User: Which surface of bacterial ribosome hibernation promoting factor does this 64-residue minibinder cover?

Target: MNLTISGHHLEVTPALRSYVTSKLDRVTRHFDQVVDVKVLLSVENKQEKDKRQRAECRIGVKGNDLFAESAHEDLYAAVDELVDKLDRQVAKHKEKLQSHDRAAAKHLM

Starting binder: MEEYRRRKAELEREAQRLLRLAEQTDDEREQERLQRQIGRLLDEQQRVFQEQREEEEEARRRSQ

Advisor: It covers the target's loop from His9 to Thr13, the following helix around Ala15 and Tyr19, and a neighbouring patch from Asp74 to Tyr76. The binder's second helix supplies most of the contacts, while its first meets the start of that target helix. All structures and binding outcomes here are computed predictions, not laboratory measurements.

User: What happens if the binder takes the swaps Glu12 to Asn and Arg53 to Met?

Advisor: Predicted affinity is far lower. In the starting design, our baseline, Glu12 hydrogen-bonds to the target's Thr13 and Ala15 backbone, and Arg53 rests against target His9. The candidate has no reliable placement, so its new contacts are unknown.

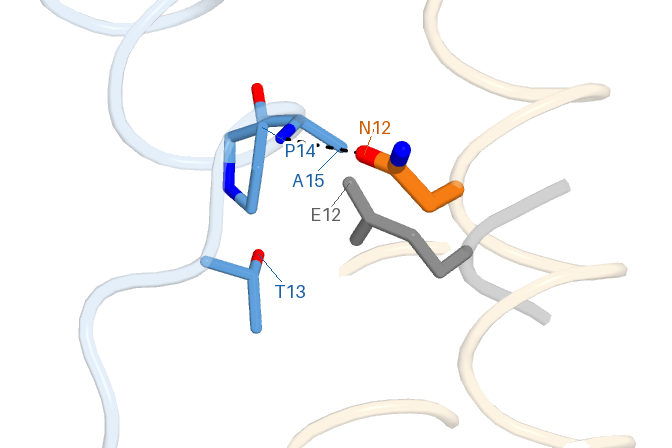
Glu12 to Asn near target Thr13, Pro14 and Ala15, with the old side chain gray, the new one orange and target residues blue. The close-ups each come from a single predicted structure, whose polar contacts are dashed; some don't hold up in repeat predictions, and the text doesn't count them.

User: What about Glu12 to Asp, Ile38 to Leu and Phe49 to Tyr?

Advisor: These are predicted to weaken binding greatly, leaving the binder's position uncertain. In the baseline, Ile38 touches target Tyr19, and Phe49 covers target Leu10 and Glu11. Aspartate keeps Glu12's charge but may be too short for its hydrogen bonds.

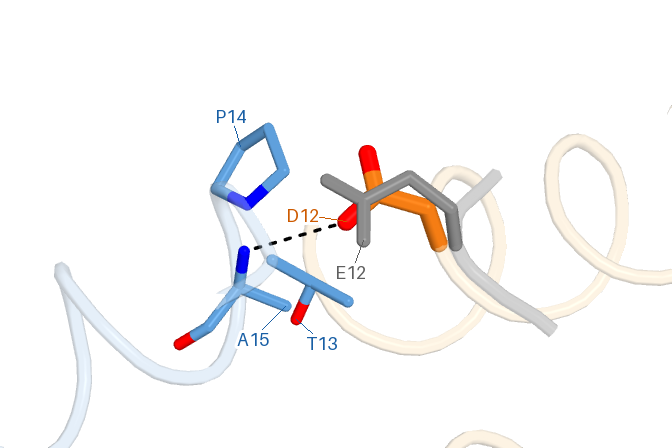
Glu12 to Asp beside target Thr13, Pro14 and Ala15.

User: And Glu12 to Asp with Leu42 to Pro?

Advisor: Predicted affinity drops sharply, and no dependable complex emerges. Leu42 ordinarily nestles against target Ala15, Leu16 and Tyr19. Proline probably distorts the second helix, though shortening Glu12 could also be responsible.

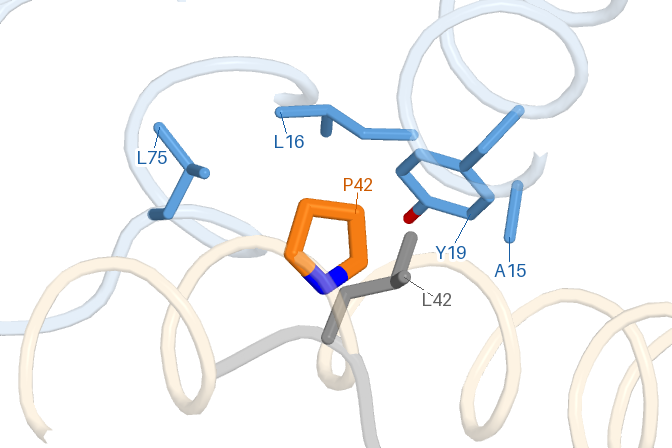
Leu42 to Pro, laid onto the baseline pose, with target Ala15, Leu16 and Tyr19.

User: How do Gln35 to Val and Gln46 to Arg fare?

Advisor: Binding is predicted to be much weaker. The original glutamines lie against target Tyr19 and Leu10, respectively. The candidate cannot be placed with confidence, so its contacts offer no explanation.

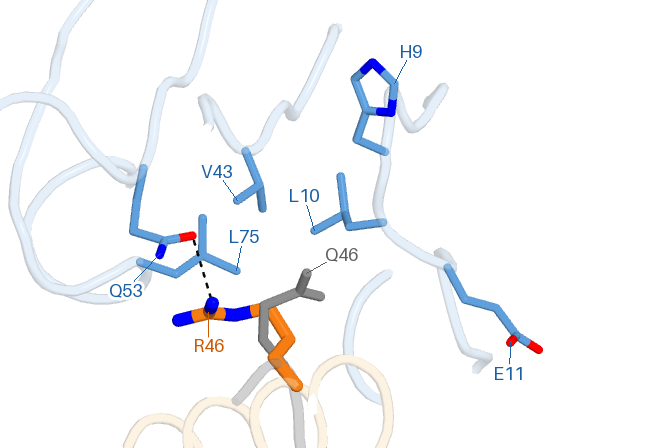
Gln46 to Arg near target Leu10, Glu11 and Gln53.

User: What of Lys8 to Glu, Asp43 to Glu and Gln45 to Asn?

Advisor: Predicted affinity is much lower, with no trustworthy pose. In the baseline, Lys8 forms a salt bridge with target Glu11, Asp43 hydrogen-bonds to the backbone of target Leu75 and Tyr76, and Gln45 bonds to target Thr13. Reversing a charge and altering side-chain lengths could upset each of these.

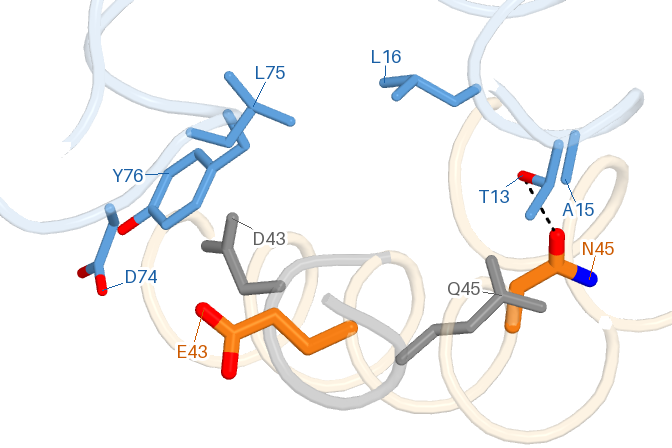
Asp43 to Glu and Gln45 to Asn with target Thr13, Leu75 and Tyr76.

User: What do Gln35 to Met and Ile38 to Ala do?

Advisor: They are predicted to strengthen binding, and both enter the baseline. Gln35 touches only target Tyr19, whereas Met35 also reaches Ser22 and Lys23. Ala38 gives up isoleucine's contact with that tyrosine. Flexible, nonpolar methionine may fit the target helix well enough to outweigh this loss and that of Gln50's bond to the target's His9 backbone.

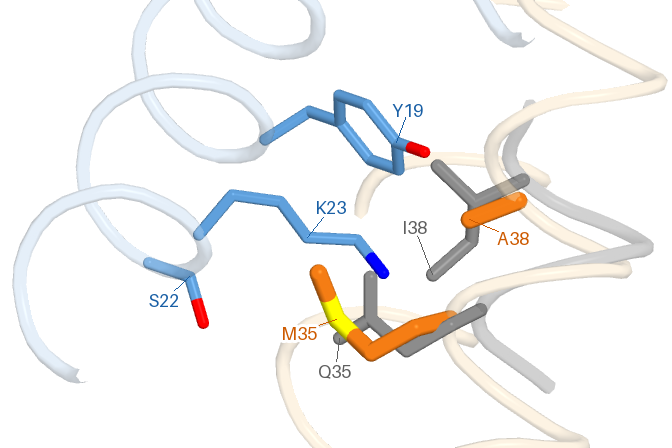
Gln35 to Met and Ile38 to Ala beside target Tyr19, Ser22 and Lys23.

User: How about Glu12 to Ile, Gln16 to Pro and Gln50 to Ala?

Advisor: Predicted affinity falls steeply, and the pose is uncertain. Isoleucine cannot make Glu12's side-chain hydrogen bonds, and proline may disrupt the first helix where Gln16 meets target Ala15. Gln50 only grazes the target in this baseline.

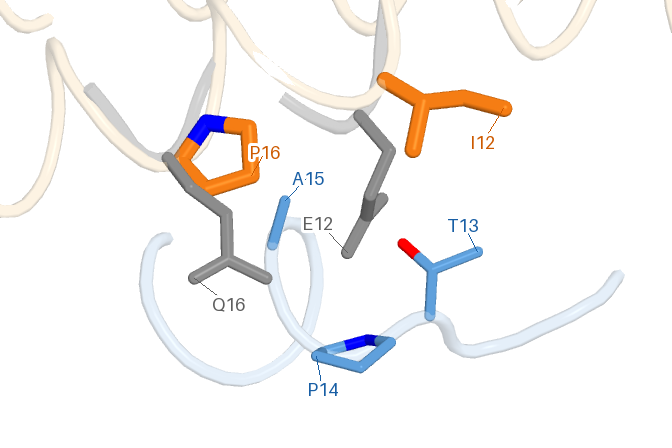
Glu12 to Ile and Gln16 to Pro, laid onto the baseline pose, near target Thr13, Pro14 and Ala15.

User: And Gln16 to Leu with Asp43 to Ser?

Advisor: Predicted affinity is essentially unchanged, so the baseline stays. Leu16 keeps contact with target Ala15 and adds Pro14. Ser43 hydrogen-bonds to target Asp74, removing a like-charge pairing but losing Asp43's backbone bonds. These effects may cancel.

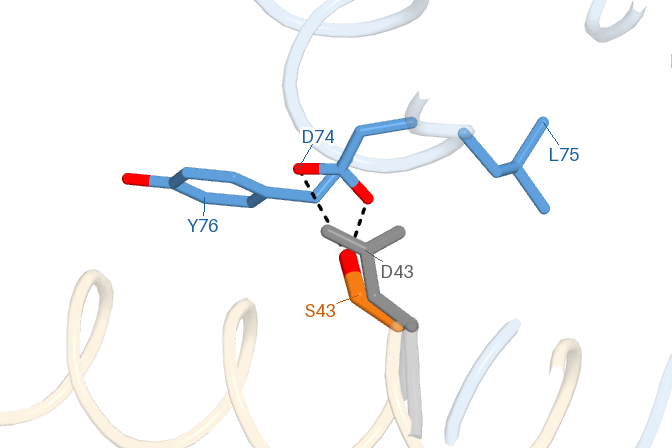
Asp43 to Ser beside target Asp74, Leu75 and Tyr76.

User: What about Gln45 to Tyr and Phe49 to Tyr?

Advisor: Predicted affinity is higher, and this candidate becomes the baseline. Tyr45 trades a hydrogen bond to target Thr13 for one to Glu11 and lies against both. Position 49 shifts from target Glu11 and Thr13 to Leu10 and Glu11. Broad rings with polar tips plausibly suit this partly polar loop.

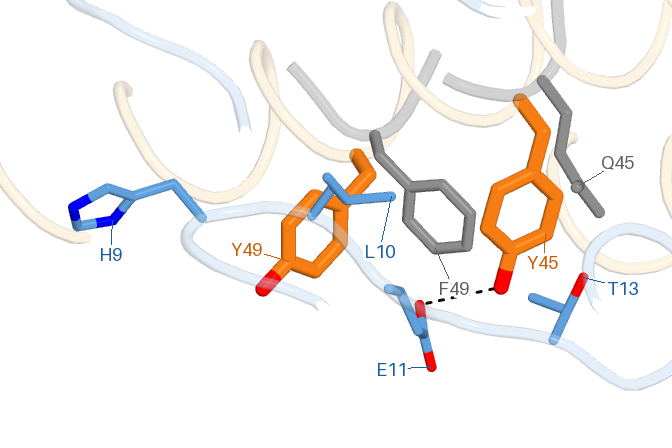
Gln45 to Tyr and Phe49 to Tyr along target Leu10, Glu11 and Thr13.

User: What comes of Glu12 to Leu, Leu19 to Phe and Arg53 to His?

Advisor: They are predicted to weaken binding severely, with no credible placement. In the baseline, Leu19 touches target Ala15, Ser18 and Tyr19, and Arg53 hydrogen-bonds to target His9. Phenylalanine might crowd the target helix, but losing Glu12's bonds is again a suspect.

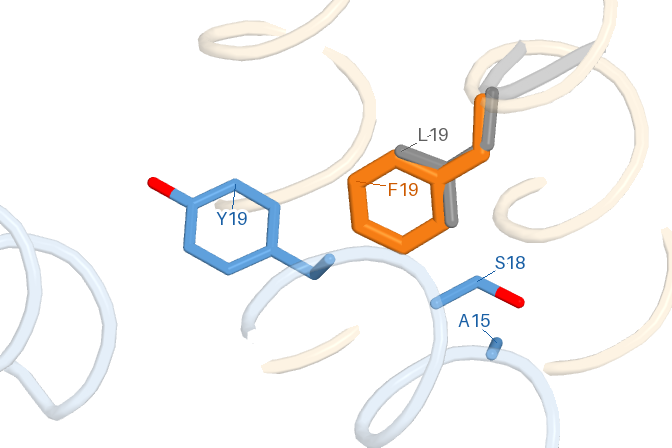
Leu19 to Phe, laid onto the baseline pose, with target Ala15, Ser18 and Tyr19.

User: And Leu42 to Val with Gln46 to Arg?

Advisor: Predicted affinity is far lower. Val42 no longer reaches target Tyr19, and Arg46 bonds to target Gln53 instead of the Glu11 backbone. The binder shifts, and Lys8 and Tyr45 also lose hold of target Glu11. The longer arginine may push the binder out of position.

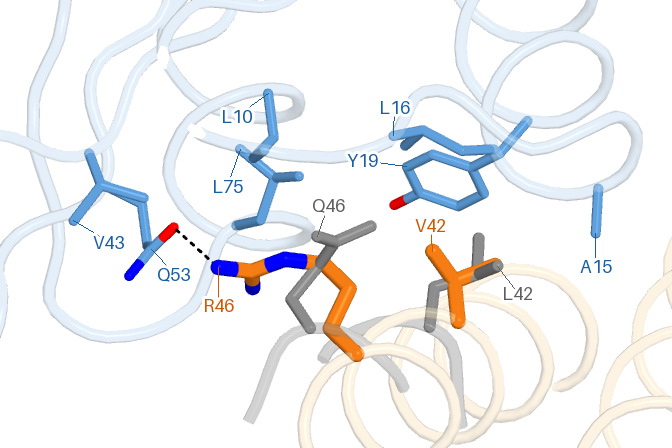
Leu42 to Val and Gln46 to Arg with target Leu10, Tyr19 and Gln53.

User: How do Lys8 to Glu and Tyr45 to Gln compare?

Advisor: They are predicted to weaken binding greatly. Both positions leave target Glu11 as the binder moves: Glu8 forms salt bridges with target Lys92 and Lys96, and Gln45 bonds to that same Lys92. Repulsion between Glu8 and target Glu11 may disfavour the original pose.

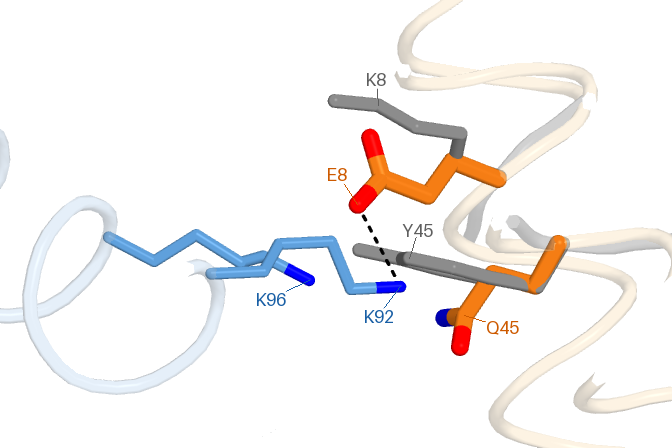
Lys8 to Glu and Tyr45 to Gln near target Lys92 and Lys96, with the old binder laid onto the new pose.

User: What about Met35 to Tyr, Leu42 to Val and Asp43 to Arg?

Advisor: Predicted affinity drops sharply. Arg43 gains a salt bridge with target Asp74 but forfeits the neighbouring backbone bonds. Tyr35 touches only target Ser22, and both it and Val42 lose target Tyr19. Complementary charge apparently cannot offset these losses.

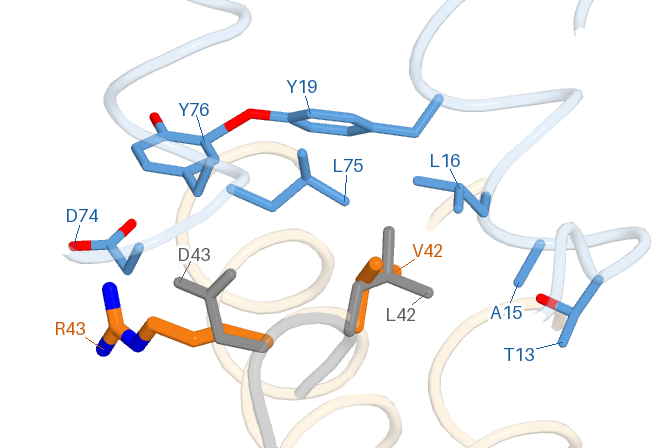
Asp43 to Arg and Leu42 to Val with target Tyr19, Asp74 and Tyr76.

User: And Met35 to Arg with Gln50 to Met?

Advisor: Binding is predicted to weaken. Arg35 merely brushes target Tyr19 and Lys23, where methionine sits snugly, and Met50 cannot make this baseline's hydrogen bond from Gln50 to the target's His9 backbone. Either loss could matter.

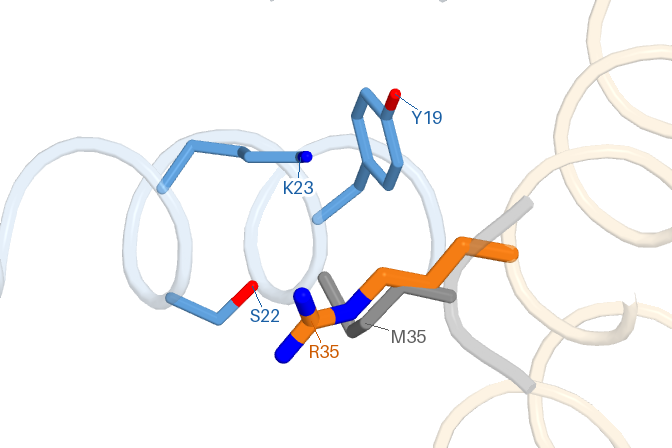
Met35 to Arg beside target Tyr19, Ser22 and Lys23.

User: What do Gly39 to Leu and Asp43 to Phe do?

Advisor: They lower predicted affinity greatly. Leu39 contacts target Tyr19 and Tyr76, which glycine hardly reaches, but Phe43 loses the backbone bonds and binder Arg40 comes off target Tyr76. The added bulk may hold the helix away.

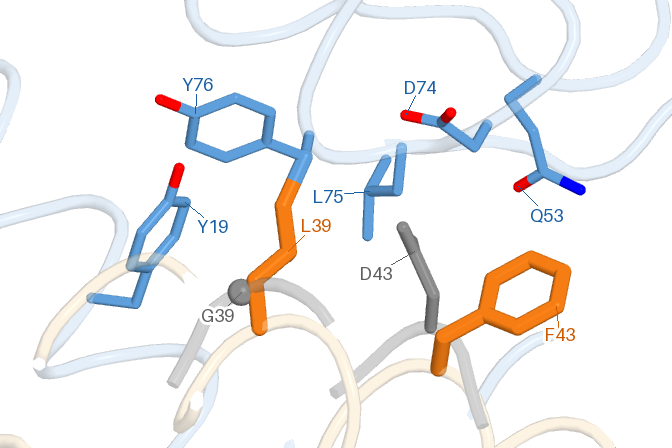
Gly39 to Leu and Asp43 to Phe with target Tyr19, Asp74 and Tyr76.

User: How about Glu12 to Met and Asp43 to Ile?

Advisor: Predicted affinity is far lower, and no reliable pose appears. Both original carboxylates hydrogen-bond to the target backbone. Neither nonpolar replacement can take over that role, which is a likely cause.

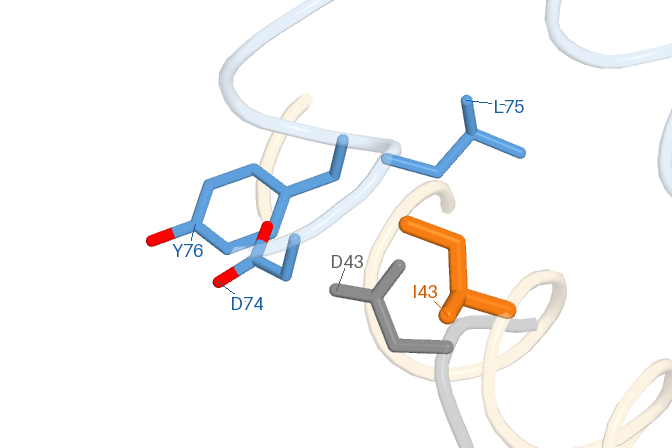
Asp43 to Ile near target Asp74, Leu75 and Tyr76.

User: And Leu42 to Val, Asp43 to Ser and Arg47 to His?

Advisor: Together they are predicted to strengthen binding, and all join the baseline. Val42 keeps target Ala15 and Leu16 but loses Tyr19. Ser43 retains the bond to the target's Leu75 backbone without placing a negative charge beside Asp74. His47 hydrogen-bonds to that aspartate, whereas Arg47 has no lasting contact.

Elsewhere, binder Glu54 gains a salt bridge with target Arg52, while Lys8 loses its own. A better fit around target Asp74 may explain the gain, but no swap is isolated.

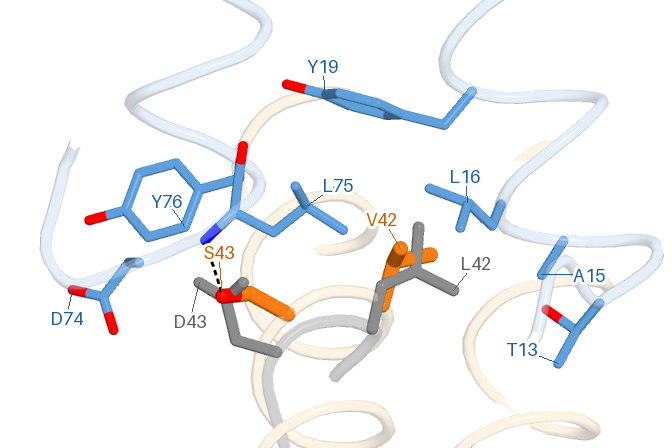
Leu42 to Val and Asp43 to Ser with target Ala15, Leu16, Asp74 and Leu75.

User: What of Met35 to Lys and Tyr45 to Gln?

Advisor: Predicted affinity is lower. Lys35 only skims target Tyr19 and Ser22, and Gln45 bonds to target Thr13 instead of Glu11. Lys8's salt bridge returns as Glu54's disappears. Reduced packing at the swapped positions probably contributes.

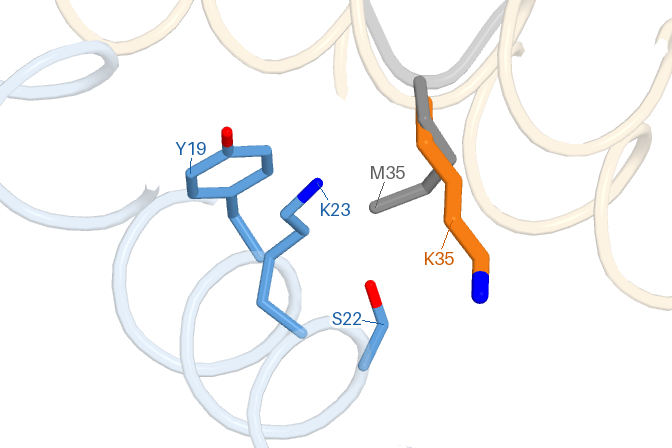
Met35 to Lys beside target Tyr19, Ser22 and Lys23.

User: What about Met35 to Phe and Gly39 to Met?

Advisor: This pair is predicted to weaken binding greatly. Phe35 keeps target Tyr19 but loses Ser22 and Lys23. Met39 reaches target Tyr19 and Tyr76, yet binder Arg40 loses its packing against the latter, and Val42 leaves target Ala15. This again suggests crowding at position 39.

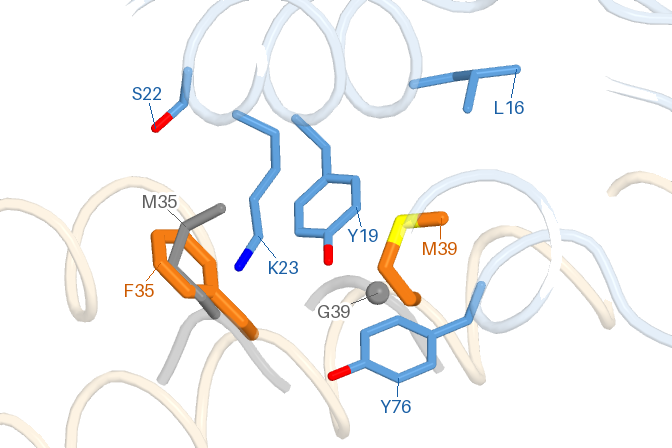
Met35 to Phe and Gly39 to Met with target Tyr19, Ser22, Lys23 and Tyr76.

User: Which design is best overall?

Advisor: The baseline carrying Met35, Ala38, Val42, Ser43, Tyr45, His47 and Tyr49. Its predicted affinity is far higher than the starting design's, and its interface is modelled with confidence.

Sequence: MEEYRRRKAELEREAQRLLRLAEQTDDEREQERLMRQAGRLVSEYQHVYQEQREEEEEARRRSQ

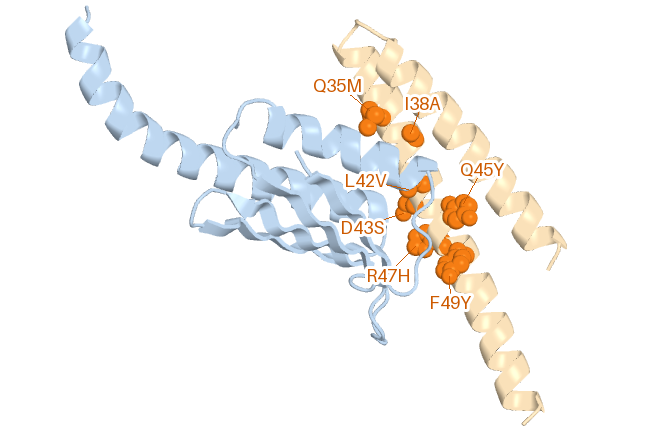
The whole final complex, with the target pale blue, the binder pale orange and side chains that differ from the start as orange spheres.

User: What does this target want from a binder?

Advisor: Swaps always come in groups here, so preferences at single positions are inferences. The predictions favour keeping Glu12, whose carboxylate reaches target Thr13 and the Ala15 backbone at the start of a helix, a natural site for negative charge. Every candidate replacing it, even with aspartate, lacks a reliable pose.

On the binder's second helix, they favour flexible, nonpolar Met35 against target Tyr19, Ser22 and Lys23, and an aliphatic residue at 42 against target Ala15 and Leu16. Small, polar Ser43 and hydrogen-bonding His47 suit the target's Asp74 to Tyr76 patch. Tyr45, Gln46 and Tyr49 hold the target loop around Glu11 through ring packing and hydrogen bonds.

The predictions disfavour bulk at 39 or 43, charged or aromatic residues at 35, arginine at 46, glutamate at 8 and proline within either helix. A new contact tends not to raise predicted affinity when it costs the surrounding fit.